# Reading a nanobody interface, swap by swap

The surface this nanobody covers mixes helix and loop, with nonpolar side chains lying among polar and charged ones. It belongs to a response regulator receiver domain-containing protein from the Rhizobium/Agrobacterium group.

Target: MQTRTTVFAVDDDLSVRETLELVIRSAGWRPILFESAQSFLAAAVLTSPCCLLLDVNMPGVNGLDLQGMITTSRSRMPIIFVSGFGDIPMTVRGLKGGALDFLTKPIDTMALLDAVSSAVASSSFSSPRSNCVSHNWMRLAETP

Starting nanobody: EVQLVESGGGLVQAGGSLRLSCVASGIDLDDILLAWYRQPPGNERDWVATISSSLAVYADSVKGRFTVSRDNAKNTLYLQMNSLEPEDTATYYCWDLWDQIWGQGTLVTVSS

Backbone model:
Amino acid sequence: MQTRTTVFAVDDDLSVRETLELVIRSAGWRPILFESAQSFLAAAVLTSPCCLLLDVNMPGVNGLDLQGMITTSRSRMPIIFVSGFGDIPMTVRGLKGGALDFLTKPIDTMALLDAVSSAVASSSFSSPRSNCVSHNWMRLAETP
Amino acid sequence: EVQLVESGGGLVQAGGSLRLSCVASGIDLDDILLAWYRQPPGNERDWVATISSSLAVYADSVKGRFTVSRDNAKNTLYLQMNSLEPEDTATYYCWDLWDQIWGQGTLVTVSS
Repeated sequence: MQTRTTVFAVDDDLSVRETLELVIRSAGWRPILFESAQSFLAAAVLTSPCCLLLDVNMPGVNGLDLQGMITTSRSRMPIIFVSGFGDIPMTVRGLKGGALDFLTKPIDTMALLDAVSSAVASSSFSSPRSNCVSHNWMRLAETP
Repeated sequence: EVQLVESGGGLVQAGGSLRLSCVASGIDLDDILLAWYRQPPGNERDWVATISSSLAVYADSVKGRFTVSRDNAKNTLYLQMNSLEPEDTATYYCWDLWDQIWGQGTLVTVSS
């Protein structure tokens, strides 16, 4: 079975989401984009392999808040922060909290492609649970 | 095997309160991301709230009226529902994001 990498993105800025979508699709990956942490939580979809591009500074539930919610001892979604100008202290906290990398705005296409490729590769199926949103392929209905 | 069992549903008058429970077995609450959803009669499930060890996030339709909490010693997630309205009538489910497991649901009916 061929599984296409899904790249989730959470960013409240429409122009950033449009840019991310174009770059993600150009790499042959499947983009799923959310305007808020709430919409991500409400619609969370089980899939693997994946990673999450996560805006650091968002109103309400910010990127650090969302990172803390979705990171557990059993499962770690690969997270790459997307940091605006002046957000370095928050980005450092996110890296210490387990994020794999960060990207600065405006998004550099090559930097994005490299970061995502590296994050997905380091999060392969070697763990007992999938490194992204858990999927039950090892149950009777893995694949099916 | 992870299992989630909801309870506490029932009939309540508008303006009233009700507390739902979700008991988890086969896994510690600290190791999962849990949420409440609800399915109104004849409609699709709607997200209500998500809770982790550090933060709770609510849908706009319930913010200020509903509160999630957890008791790790009892391995139980709670949904406290206040100021209930007929539009809150639904079957309420708890859900484990990482294992993709739903409970059986508990029916809440709010009469005017």

Every structure here, and every gain, loss or tie, is a computational estimate rather than a measurement. Numbering runs sequentially along each chain, without an antibody numbering scheme.

Initially, the binder's CDR2 covers target Q38, L41, V61, D65 and M69, while CDR1 and CDR3 meet the stretch from target I70 to M77. Each candidate makes swaps in the running best, at first the starting nanobody, and is compared with it. Only improvements carry forward.

## V57→L and D99→E

If we make V57→L and D99→E, does binding suffer?

Result: Yes, predicted binding suffers greatly. In CDR2, V57 sits against target Q38, L41, V61 and M69; in CDR3, D99 forms a salt bridge with target R74. Both swaps lengthen a side chain, possibly spoiling the fit, but no reliable pose emerges to show how.

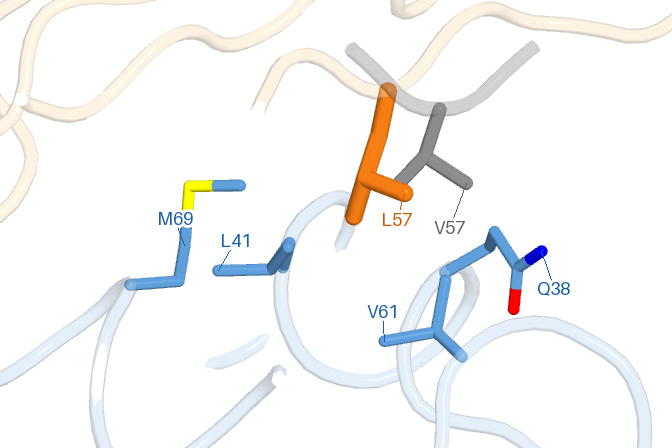
V57→L near target Q38, L41, V61 and M69, with the old side chain gray, the new orange and target residues blue. In every panel, a dashed line is a polar contact in that particular model; the text goes by what most predictions agree on, which may be fewer bonds.

## L55→M and V57→I

Do L55→M and V57→I leave affinity intact?

Result: No, predicted affinity drops. Both CDR2 positions keep their partners, with M55 still against target D65 and M69. Elsewhere, binder W98 gains a hydrogen bond to the target I70 backbone, and binder L97 leaves target A44. These contacts offer no clear explanation.

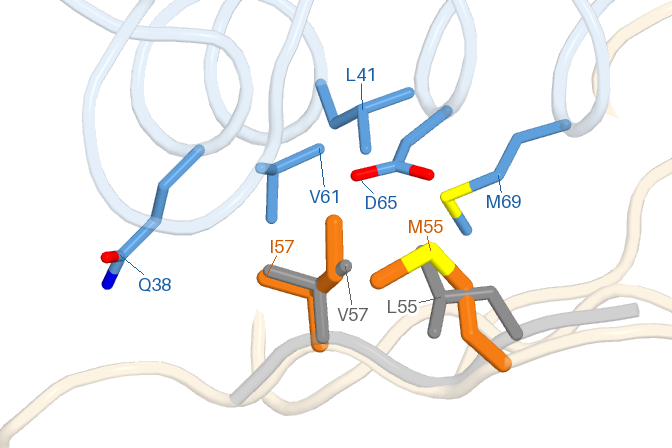
L55→M and V57→I beside target Q38, L41, V61, D65 and M69.

## S52→I

Is S52→I enhancing, neutral or detrimental?

Result: Strongly detrimental, in the prediction. The small CDR2 serine rests on target M69, whereas isoleucine yields no trustworthy pose. Its branching near the backbone may fit poorly here.

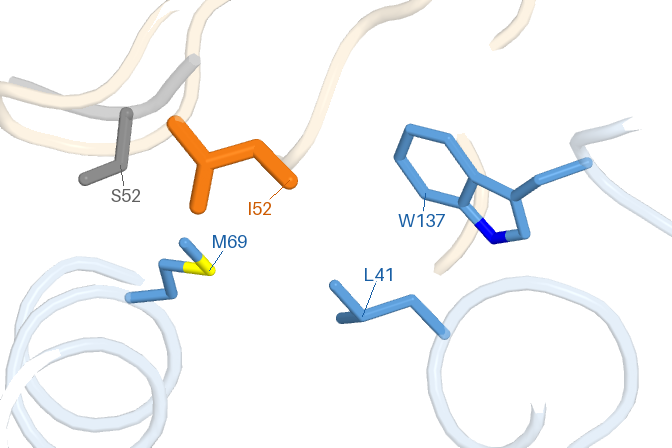
S52→I near target L41, M69 and W137.

## S52→F and L97→Y

What do S52→F and L97→Y do to complex formation?

Result: It is predicted to be disfavoured. Yet F52 keeps target M69 and adds T72. In CDR3, Y97 keeps target A44, adds L41 and L46, and hydrogen-bonds to the L41 backbone. Extra contacts need not mean a better design, and neither swap can be singled out.

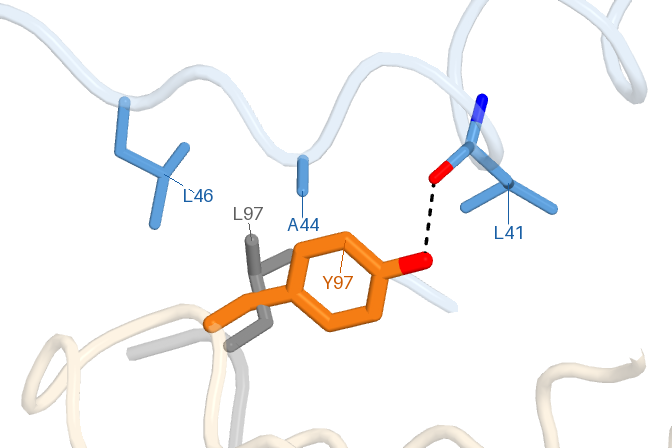
L97→Y beside target L41, A44 and L46.

## I32→L

Does I32→L cost us anything?

Result: No, predicted binding holds about level, and the running best stands. In CDR1, I32 only grazes target T72 and R74, and leucine makes no lasting contact, so there seems little to lose.

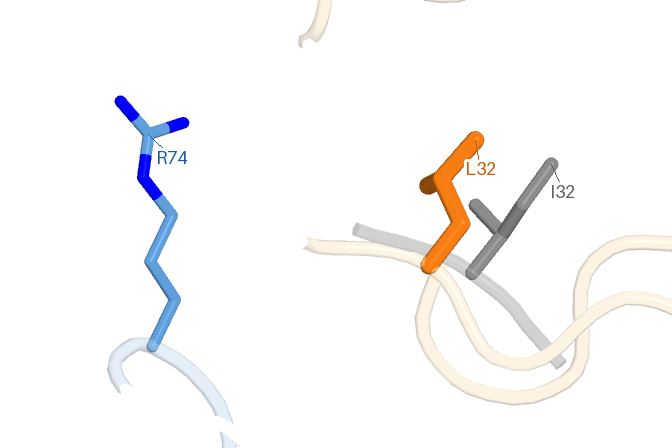
I32→L near target R74.

## T50→W and S54→A

If we make T50→W and S54→A, does binding suffer?

Result: Yes, predicted binding falls sharply, with no dependable pose. In CDR2, T50 lies against target L41 and M69, while S54 merely brushes G68. Crowding by tryptophan is plausible, though the swaps are not tested apart.

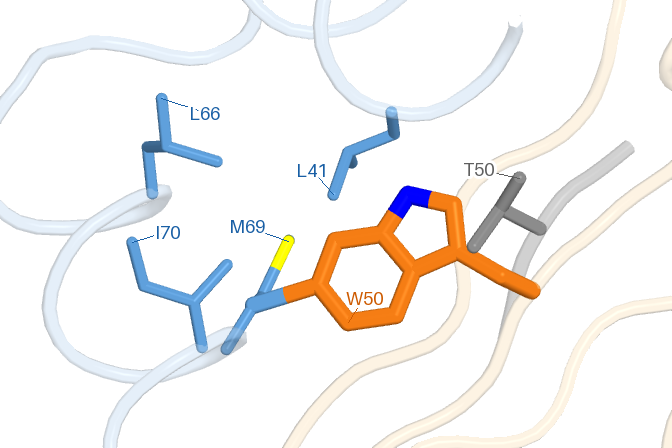
T50→W among target L41, L66, M69 and I70.

## L97→W

Does L97→W leave affinity intact?

Result: Predicted affinity actually increases, making this the running best. Leucine touches target A44; tryptophan instead reaches F40, L41, L46 and I70 and hydrogen-bonds to the L41 backbone. Its broad ring system, bearing an NH donor, seems well suited to this nonpolar patch. Binder L33 also gains target M69, and binder W98 bonds to the target I70 backbone.

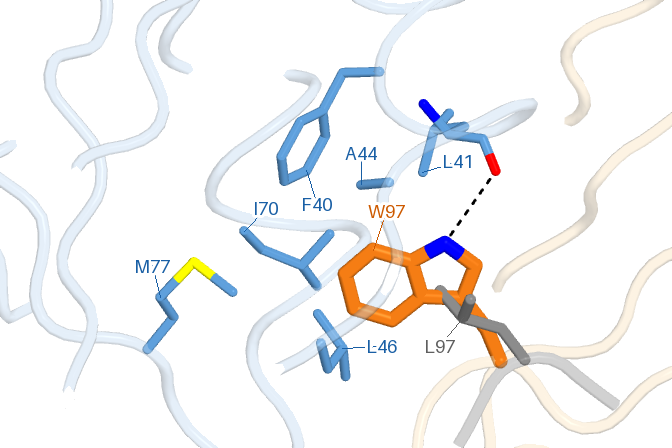
L97→W amid target F40, L41, A44, L46, I70 and M77.

## L33→I and T50→G

Are L33→I and T50→G together enhancing, neutral or detrimental?

Result: Severely detrimental, by prediction, and the pose becomes uncertain. L33 in CDR1 covers target M69 and I70, and binder T50 touches target L41. Reshaping one side chain while removing the other may undermine that packing.

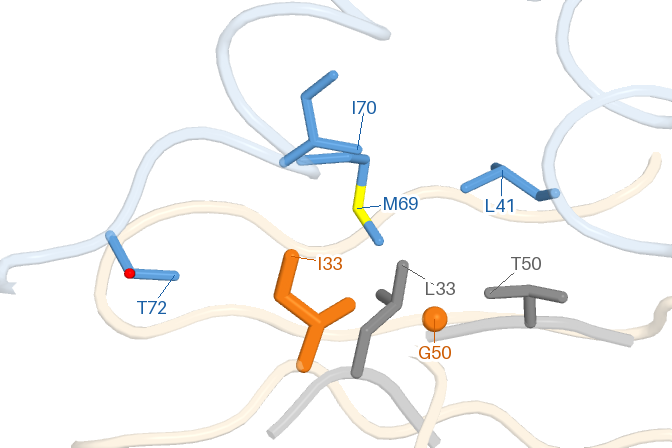
L33→I and T50→G near target L41, M69, I70 and T72.

## D31→T and L33→Q

How do D31→T and L33→Q affect complex formation?

Result: It is predicted to be strongly disfavoured. In CDR1, position 31 stays against target R74 but trades its hydrogen bond with S73 for one from its own backbone to T72. Q33 keeps target M69 and I70, adds T72 and bonds to the M69 backbone. The pose shifts: binder W47 gains target L41, but T50 loses it and W97 loses its hydrogen bond there. The new polar contacts apparently cannot compensate.

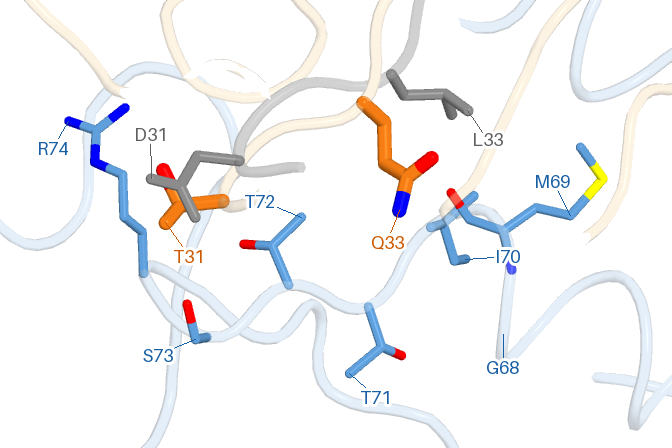
D31→T and L33→Q along target M69, I70, T72, S73 and R74.

## L33→V and V57→P

Do L33→V and V57→P cost us anything?

Result: Yes, predicted binding weakens. The shorter V33 keeps target I70 but loses M69, and P57 keeps V61 and M69 but loses Q38 and L41. Binder T50 and W97 also stop packing against target L41, so thinner nonpolar coverage is a likely cause.

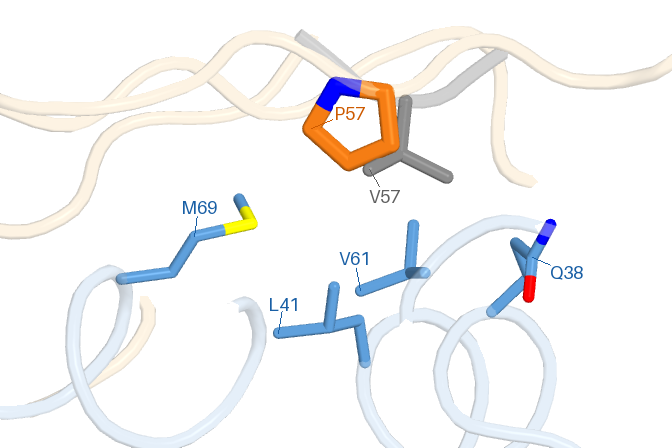
V57→P beside target Q38, L41, V61 and M69.

## S52→N and V57→L

If we make S52→N and V57→L, does binding suffer?

Result: Yes, heavily, in the prediction. Both original residues touch target M69, and enlarging them leaves no credible pose. This echoes the earlier V57→L candidate, although each includes a second swap.

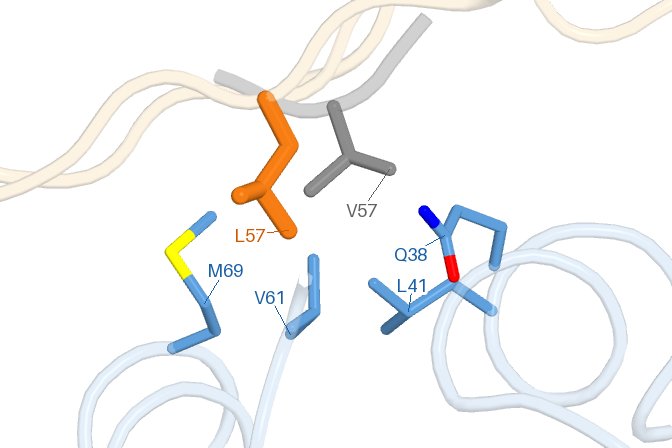
V57→L near target Q38, L41, V61 and M69.

## I27→V

Does I27→V leave affinity intact?

Result: Yes, predicted affinity is about the same, and the swap is not kept. Neither residue holds a steady target contact at this CDR1 position. The pose shifts and binder W97 loses its packing and hydrogen bond with target L41, so the contacts do not explain the tie.

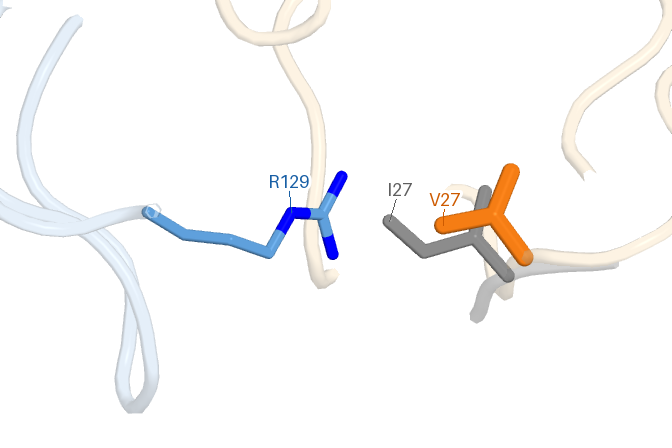
I27→V with target R129.

## W98→F

Is W98→F enhancing, neutral or detrimental?

Result: Detrimental, as modelled. In CDR3, W98 spans target L46, I70, S75, R76 and M77 and bonds to the I70 backbone. Phenylalanine, smaller and lacking the ring NH, reaches only I70, T72 and S75, which probably explains the drop. Binder T50 also loses target L41, while W102 gains target M138.

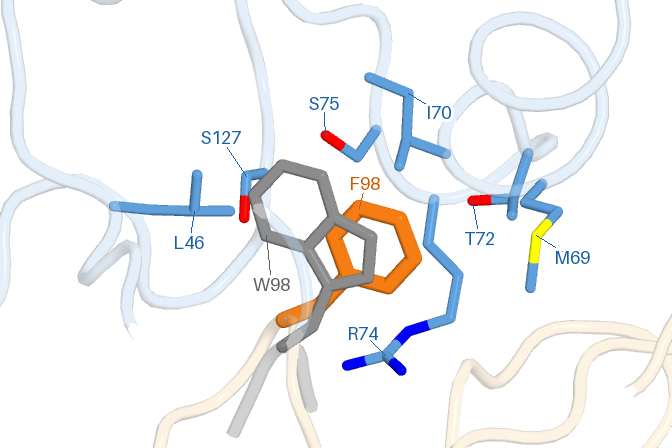
W98→F near target L46, I70, T72 and S75.

## Y58→W and Q100→P

What do Y58→W and Q100→P do to complex formation?

Result: It is predicted to be favoured, and both enter the running best. In CDR2, Y58 has no steady contact, whereas W58 hydrogen-bonds through its backbone to target Q38. In CDR3, proline gives up glutamine's faint contact with target A44, V45 and L46. The pose shifts, bringing binder W47 onto target L41 and taking binder D31 off target S73 and R74. Proline may stiffen the loop, but neither swap earns separate credit.

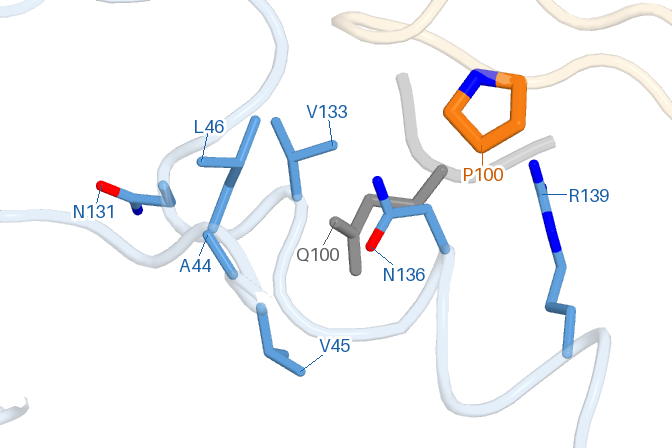
Q100→P near target A44, V45 and L46.

## I51→L and V57→I

Do I51→L and V57→I cost us anything?

Result: Yes, some predicted binding is lost. In CDR2, position 51 gives up a marginal contact with target M69. I57 keeps valine's partners, but binder W47 loses target L41. Isoleucine's extra carbon may disturb neighbouring packing, though it is never tested alone.

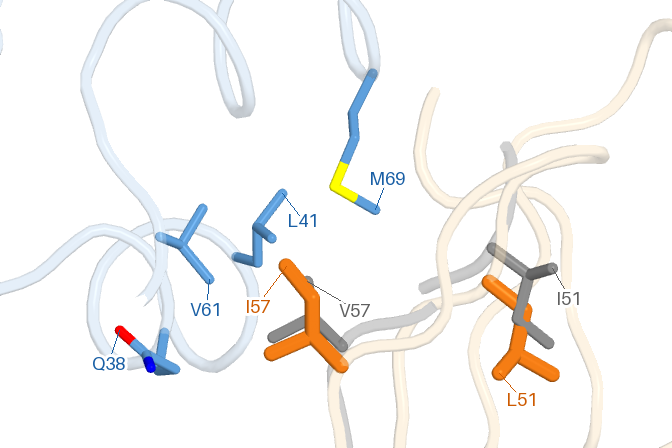
I51→L and V57→I beside target Q38, L41, V61 and M69.

## I27→V and S53→D

If we make I27→V and S53→D, does binding suffer?

Result: No, predicted binding improves, and both join the running best. Position 27 now touches target R74 with either side chain, while CDR2 position 53 has no steady contact before or after. Binder D31 regains target S73 and R74, and binder W98 picks up target R76, suggesting an indirect benefit. I27→V was neutral in a different background, which does not establish S53→D as the cause.

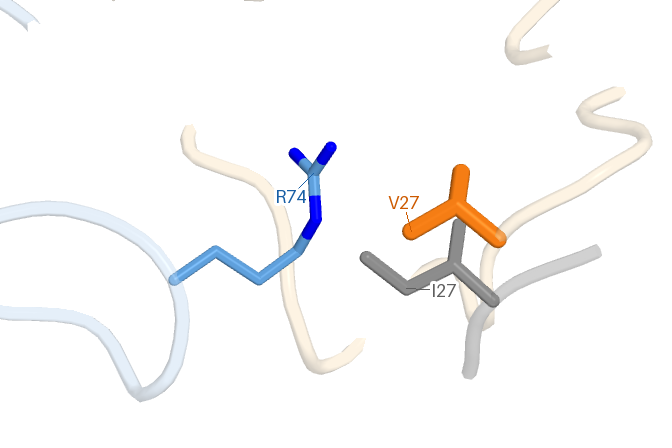
I27→V beside target R74.

## L55→A and P100→Y

Do L55→A and P100→Y leave affinity intact?

Result: No, predicted affinity drops steeply. Alanine keeps target M69 but loses D65. Proline only skims target L140, whereas tyrosine rests on V45. The pose shifts, and binder D99 gains a salt bridge with target R74. Lost packing or a looser CDR3 may outweigh those gains.

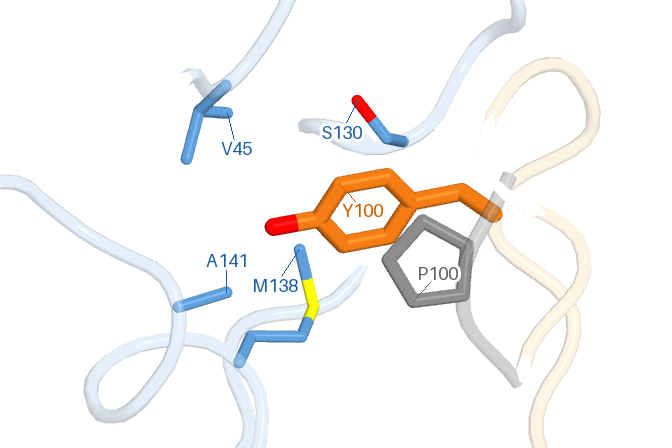
P100→Y near target V45, S130, M138 and A141, with the old binder laid onto the new pose.

## What this target wants

The overall best carries I27→V, S53→D, Y58→W, L97→W and Q100→P. It is predicted to bind far better than the start, with a confidently modelled interface.

Final nanobody: EVQLVESGGGLVQAGGSLRLSCVASGVDLDDILLAWYRQPPGNERDWVATISDSLAVWADSVKGRFTVSRDNAKNTLYLQMNSLEPEDTATYYCWDWWDPIWGQGTLVTVSS

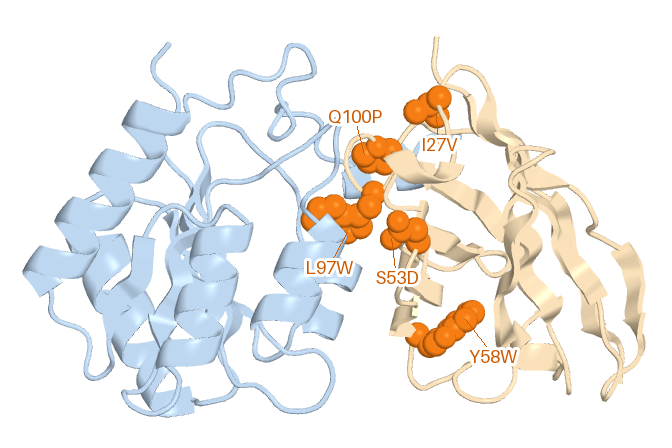
The final complex, with the target pale blue, the binder pale orange and side chains differing from the start as orange spheres.

The predictions favour tryptophans at binder positions 97 and 98, covering the target's nonpolar patch around L41, L46 and I70 while hydrogen-bonding to its backbone. Single swaps support both. Around target M69, they favour keeping binder L33 and L55, small S52 and T50, and compact V57, although most of that evidence comes from paired swaps.

Polar partners complete the final model: binder D31 hydrogen-bonds to target S73, and binder D96 and D99 form salt bridges with target R74 and R129, respectively. Binder Y37, W95 and W102 add aromatic packing around target W137 and L140. W58 with P100, and V27 with D53, are favoured as pairs.

The predictions argue against enlarging binder positions 50, 52 and 57, trimming 33, 55 or 98, and trusting added contacts as proof of a better fit.